# Nanobody variants against a dinitrogenase iron-molybdenum cofactor biosynthesis domain

The target is a bacterial protein containing a dinitrogenase iron-molybdenum cofactor biosynthesis domain. The site spans strands and loops along with the C-terminal end of the chain, and mixes aliphatic and charged side chains.

Target sequence: MDKIALIRIAVPTNDEVNIFPKMLGMADKMFIYEINEVQIKLIEKRNNPYAKTQQHLKTLDVYELLHDCEIIISAHIGKKGIQRLQERGVKLMYKKGNIQKALQDIL

Starting nanobody sequence: EVQLVESGGGLVQAGGSLRLSCVASGITISNGLKAWYRQPPGNERDWVATILDPWTSYADSVKGRFTVSRDNAKNTLYLQMNSLEPEDTATYYCWDRKNQIWGQGTLVTVSS

Predicted complex (target, then binder):
């Protein structure tokens, strides 16, 4: 019996309502969503321990934080982060504003 | 107004190949998540493949044999099915998540 594939989407946020408006690695939290046929379900509010870390290290550390996600929705992602994430097959989607609106628009 | 129409089904020998098409109207095929499902005779509808370009995912039972793709110029979703087995016999449906719309289906029969 084949089951629907679950797609995991990471969204950086500080206020828990909007996509964090600056670089992905600076956000305090990463909301992790799982997608099925009908629902988009928030399964985890993952803390970003690297939010205040030295900027030259943030993208690599964030990649490890989000290793289980297929899609990242963010307002900004650093140049080296873009290359590394794309090399691993992660889909990067640039959006600003409300998280729920962005998820509805993309999916 | 929004419509998905599958085609390309038919009878094929085991080990053979078949390409299904799903032509969209009223929506743009590249917009949002699309999927293929199948319903074997007398059974529930099972998930086959998902595409949110360029990301794709497949059910374990079809990995390595089936490929989902899009042709934006033709507003069409494809399912390339290789190394077909009798257990692949089913009515195949394309599905648009955003509008929650199914096609009418196309029957694939794989003979021994």

All structures and outcomes come from a prediction model and may differ from real binding. Numbering is sequential along each chain, without an antibody scheme. Every change is in the binder, and each mutant is built on and compared with the working design, the best so far.

## 1. G32K/L52I

Predicted binding under G32K/L52I is severely impaired, and no reliable pose emerges. Originally, G32 in the binder's CDR1 grazes target I106 and L107, while L52 in CDR2 rests against target K91. Either the added bulk at 32 or the altered branching at 52 could be responsible.

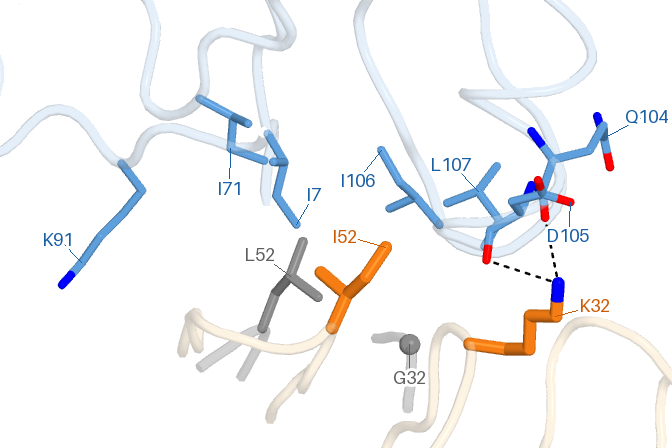
L52I and G32K near target I7, I71, K91, I106 and L107, with old side chains gray, new ones orange and target residues blue. Each close-up shows one of several predicted models, with close polar atoms joined by dashes; the text follows the consensus of the predictions, so the two can differ.

## 2. L33D/D53Q/P54R/R97I

The computed outcome for L33D/D53Q/P54R/R97I is a large loss. Beforehand, binder L33 in CDR1 forms a backbone hydrogen bond with target L107, and binder D53 and P54 in CDR2 meet target K91. Binder R97 in CDR3 lies against target I35 and I40. The mutant cannot be placed with confidence, so the cause is unresolved.

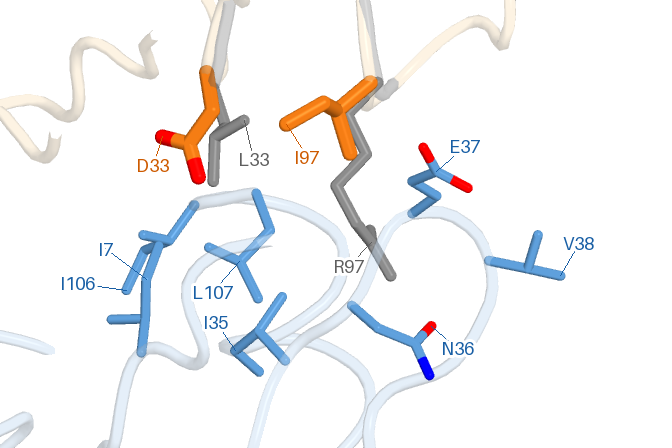
R97I and L33D, overlaid on the earlier pose, near target I7, I35 and L107.

## 3. S57K/K98R

The model suggests that S57K/K98R enhances recognition of the target. In CDR2, binder S57 has no lasting contact, whereas the longer, positive lysine forms a salt bridge with target E70 and hydrogen-bonds to the backbone of target L6. In CDR3, binder R98 keeps the lysine's bond to the backbone of target D105 and adds one to target Q104, as suits arginine's multiple donors. Either change may contribute, and both enter the working design.

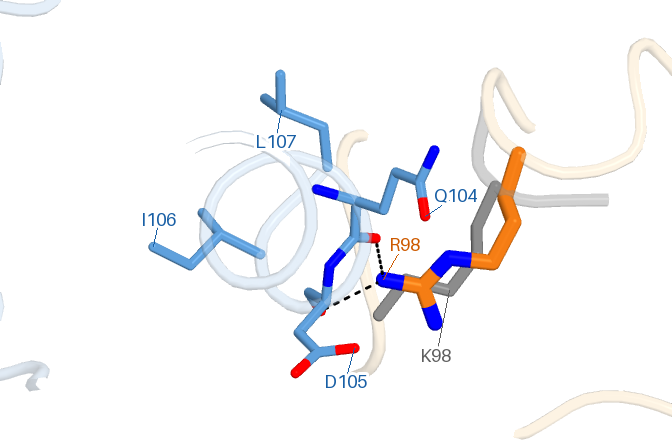
K98R beside target Q104, D105, I106 and L107.

## 4. L33D/R97S

Binding under L33D/R97S is predicted to be greatly weakened, with no dependable pose. In the working design, binder L33 and R97 cover target I7 and I35, respectively. Short polar side chains probably serve these greasy surfaces poorly.

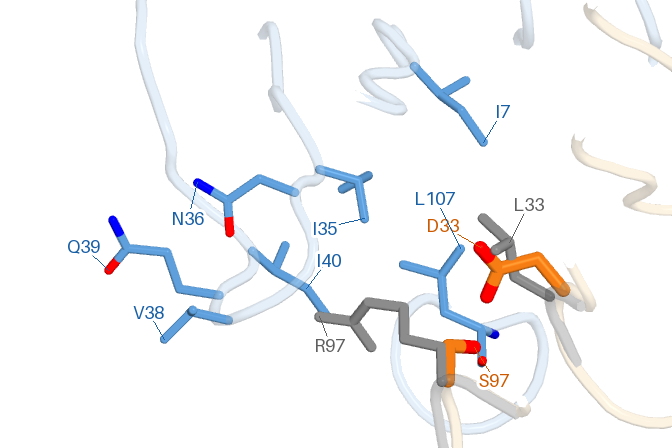
R97S and L33D, overlaid on the earlier pose, near target I7, I35 and L107.

## 5. L33R/L52Q/D53Y/R97Y

The modelled result for L33R/L52Q/D53Y/R97Y is a large loss, and the binder's placement becomes uncertain. Polar residues replace the leucines that touch target I7 and I106, which may be costly. The tyrosines also replace residues that contact target K91 and I35, so no single change can be blamed.

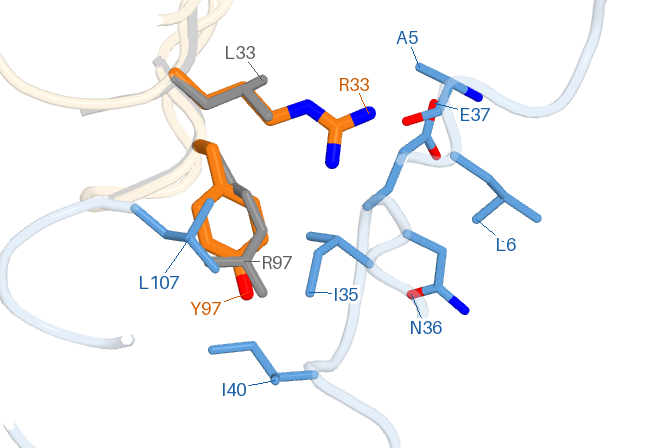
R97Y and L33R, overlaid on the earlier pose, near target L6, I35, I40 and L107.

## 6. R97P

The model indicates that R97P hinders recognition. Binder R97 touches target I35 and bonds to the backbone of target N36, whereas proline, which has no hydrogen-bond donor, sits against target V38 and L107. The pose shifts: binder Y37 in the framework loses target E37, and binder L33 moves its backbone bond from target L107 to I106. Position 97 thus appears to help set the binder's alignment.

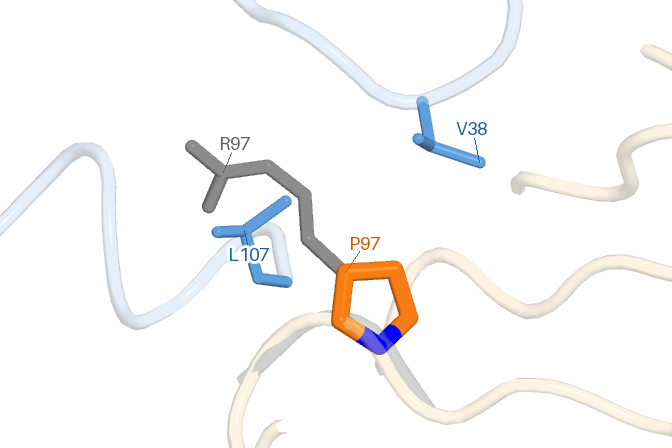
R97P with target V38 and L107, the old binder overlaid on the new pose.

## 7. L33Y/L52F/P54E/K57W

Expected binding under L33Y/L52F/P54E/K57W is sharply reduced, and the model settles on no clear pose. Larger rings replace the leucines at target I7 and I106, glutamate replaces the proline at target K91, and the lysine paired with target E70 is removed. Crowding and the lost charge pair are both plausible causes.

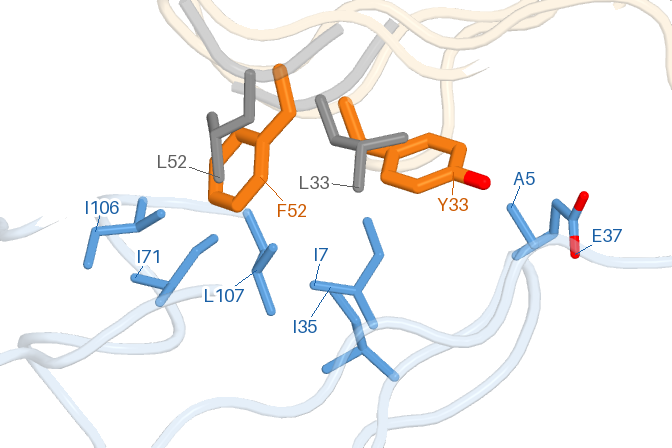
L52F and L33Y near target I7, I35, I71, I106 and L107.

## 8. P54D

The predicted outcome for P54D is a gain. Proline only leans on target K91, but aspartate forms a salt bridge with it. Neighboring binder D53 trades its backbone hydrogen bond for a salt bridge to the same lysine, and binder W55 gains contact with target I71. Charge complementarity likely explains the benefit, and the working design adopts P54D.

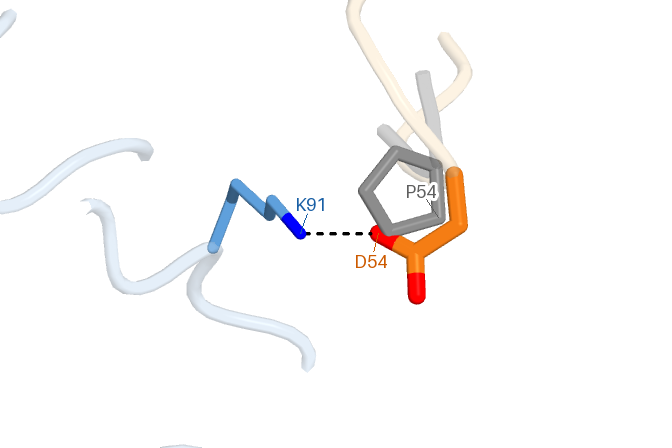
P54D beside target K91.

## 9. D53N

According to the model, D53N has little effect on recognition. The neutral asparagine gives up the salt bridge with target K91 and only brushes target M93. Binder D54 now also packs against that lysine, suggesting that one acid is enough. The working design keeps D53.

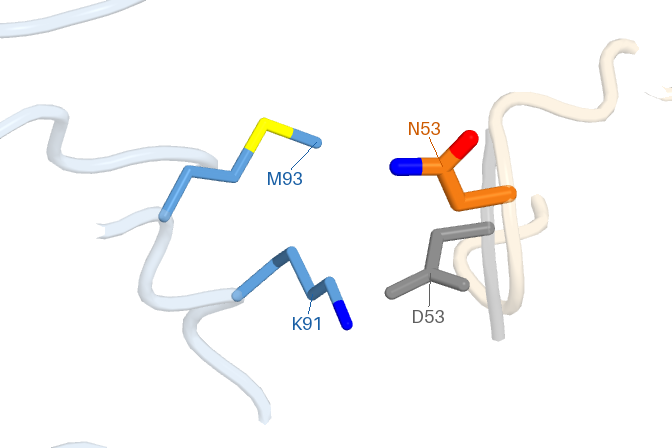
D53N near target K91 and M93.

## 10. I29F/G32D/W55F/R97W

Predicted binding under I29F/G32D/W55F/R97W is improved. Binder W97 retains the arginine's contacts with target I35 and I40, spreads across target E37, V38, Q39 and L107, and hydrogen-bonds to the backbone of target N36 and E37. A broad indole with a donor plausibly suits this mix of nonpolar surface and exposed backbone.

Binder D32 rests on target L107, which glycine only grazed. Binder F55 preserves the tryptophan's contacts with target I7, E70, I71 and K91, and CDR1 position 29 has no persistent contact before or after. Although W97 shows the greatest difference in contacts, its contribution is not isolated. All four changes are carried forward.

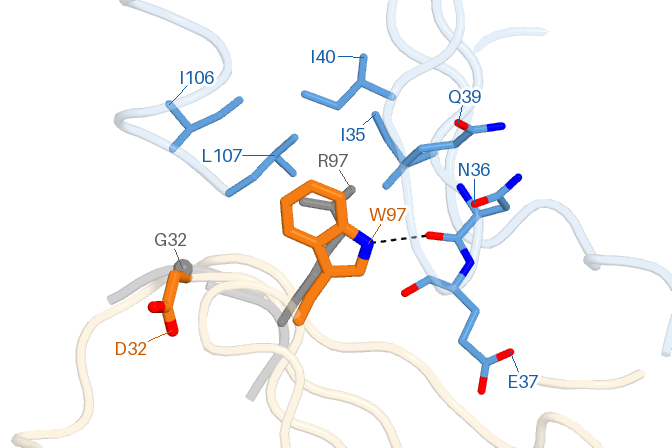
R97W and G32D with target I35, N36, E37, Q39, I40 and L107.

## 11. L33F/T50E/L52F/F55V

The computed outcome for L33F/T50E/L52F/F55V is a large loss, without a trustworthy pose. All four original binder residues converge on target I7, and L52 and F55 also touch target I71. Enlarging two, shrinking one and charging another probably disrupts a closely fitted hydrophobic cluster.

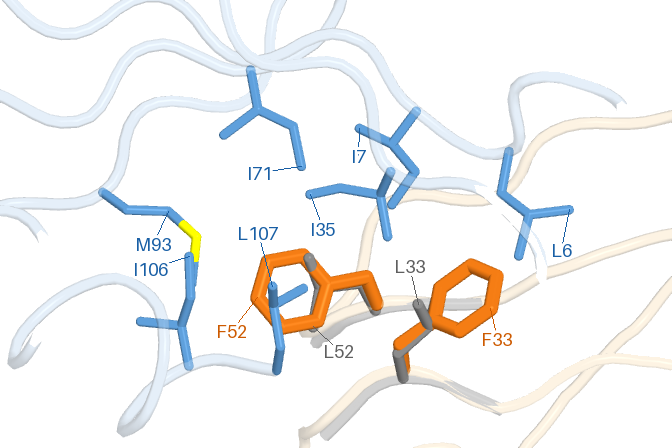
L52F and L33F, overlaid on the earlier pose, near target I7, I71, I106 and L107.

## 12. L52R

The model suggests that L52R strongly hinders recognition, leaving no credible pose. Binder L52 nestles among target I7, I71 and I106, where a long, charged side chain is unlikely to fit. Isoleucine, glutamine and phenylalanine here also accompany predicted losses, though only alongside other changes, so shape may matter as well as hydrophobicity.

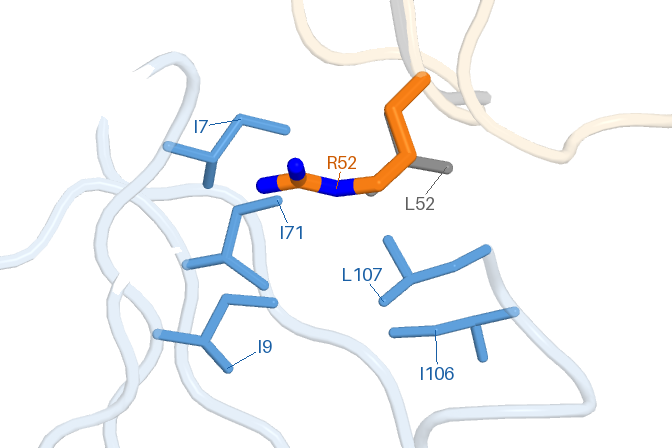
L52R, overlaid on the earlier pose, near target I7, I9, I71, I106 and L107.

## 13. N31R/D54K

Modelled binding under N31R/D54K is impaired. Neither new residue holds a contact. Binder N31 in CDR1 only skims target I106, whereas binder D54 forms a salt bridge with target K91. Given mutant 8, the charge reversal is the likelier cause.

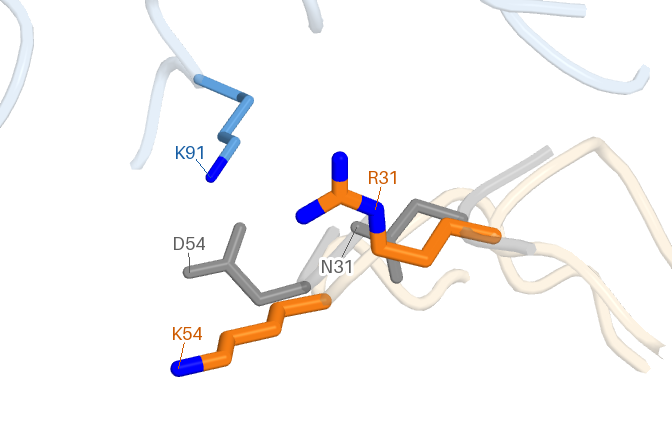
D54K and N31R, shown with target K91.

## 14. K57N

The expected outcome for K57N is a loss. The lysine pairs with target E70 and bonds to the backbone of target A5 and L6, while asparagine maintains no contact. Length and positive charge both seem useful here, supporting a role for S57K in mutant 3.

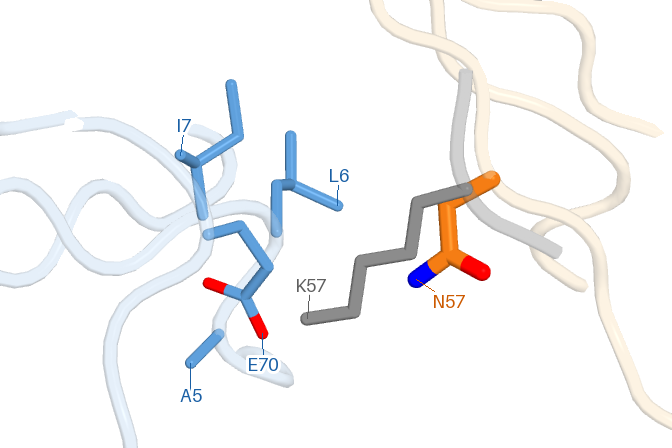
K57N near target A5, L6, I7 and E70.

## 15. D32S/D53E

The model suggests that D32S/D53E leaves recognition about the same. Serine touches target L107 as aspartate does, so charge at binder position 32 appears dispensable. Glutamate preserves the salt bridge with target K91 and also reaches target M93. Neither change is retained.

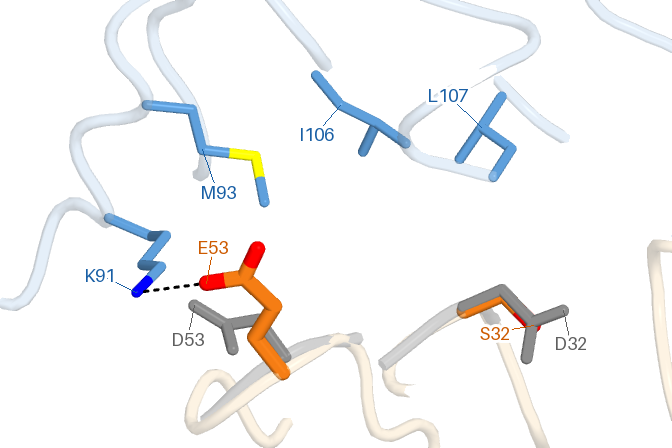
D53E and D32S with target K91, M93, I106 and L107.

## 16. W95M

Predicted binding under W95M is preserved. Binder W95 in CDR3 lies against target E37 and bonds to its backbone, whereas methionine makes only glancing contact with target L6 and E37. A new salt bridge from binder framework residue R45 to target E37 may compensate. The working design keeps W95.

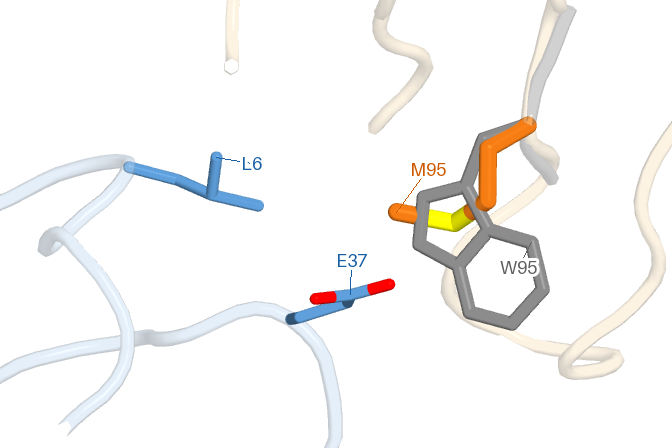
W95M near target L6 and E37.

## 17. D32L/F55I

The computed outcome for D32L/F55I is a large loss. Binder L32 touches target I106 as well as L107, but binder I55 keeps only target E70 and K91, losing I7 and I71. Binder K57 also loses its bond to the backbone of target L6. Isoleucine may lack the ring's reach into the hydrophobic patch, although a cost from D32L cannot be excluded.

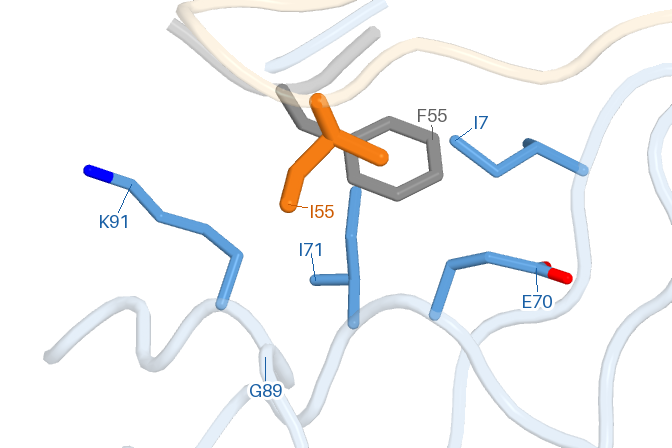
F55I near target I7, E70, I71 and K91.

## Final design and interface preferences

Mutant 10 is the best design overall, carrying I29F/G32D/P54D/W55F/S57K/R97W/K98R relative to the start. Its predicted binding is far better than that of the starting nanobody, and its interface is modelled with confidence.

Final sequence: EVQLVESGGGLVQAGGSLRLSCVASGITFSNDLKAWYRQPPGNERDWVATILDDFTKYADSVKGRFTVSRDNAKNTLYLQMNSLEPEDTATYYCWDWRNQIWGQGTLVTVSS

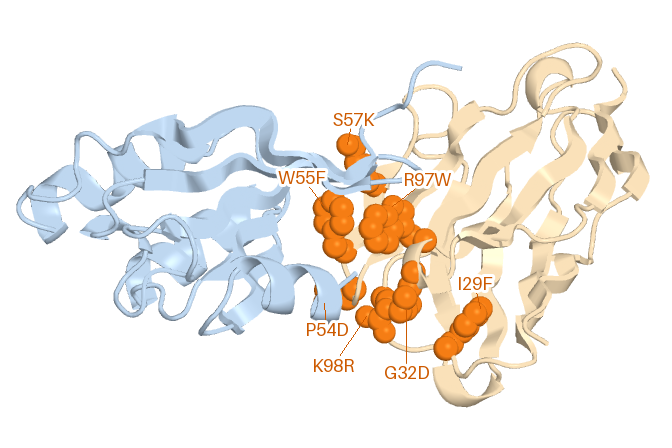
The final complex, with the target pale blue, the binder pale orange and side chains that differ from the start as orange spheres.

The predictions favor a fitted hydrophobic center over target I7, I71, I106 and L107, supplied by binder L33, T50, L52 and an aromatic ring at 55. The evidence is most direct for L52, since the others change only in combination. Binder W97 covers the target stretch from I35 to I40, and binder R98 donates hydrogen bonds to the backbone of target Q104 and D105.

Around this center, the predictions favor complementary charges: aspartate at binder position 54 for target K91, and lysine at 57 for target E70. Binder positions 53 and 95 tolerate the modest substitutions tested, and 32 accepts aspartate or serine.

They disfavor arginine at binder position 52, proline at 97 and asparagine at 57. Less certainly, they also argue against charged or bulkier residues at 33, positive charge at 54 and smaller aliphatic residues at 55.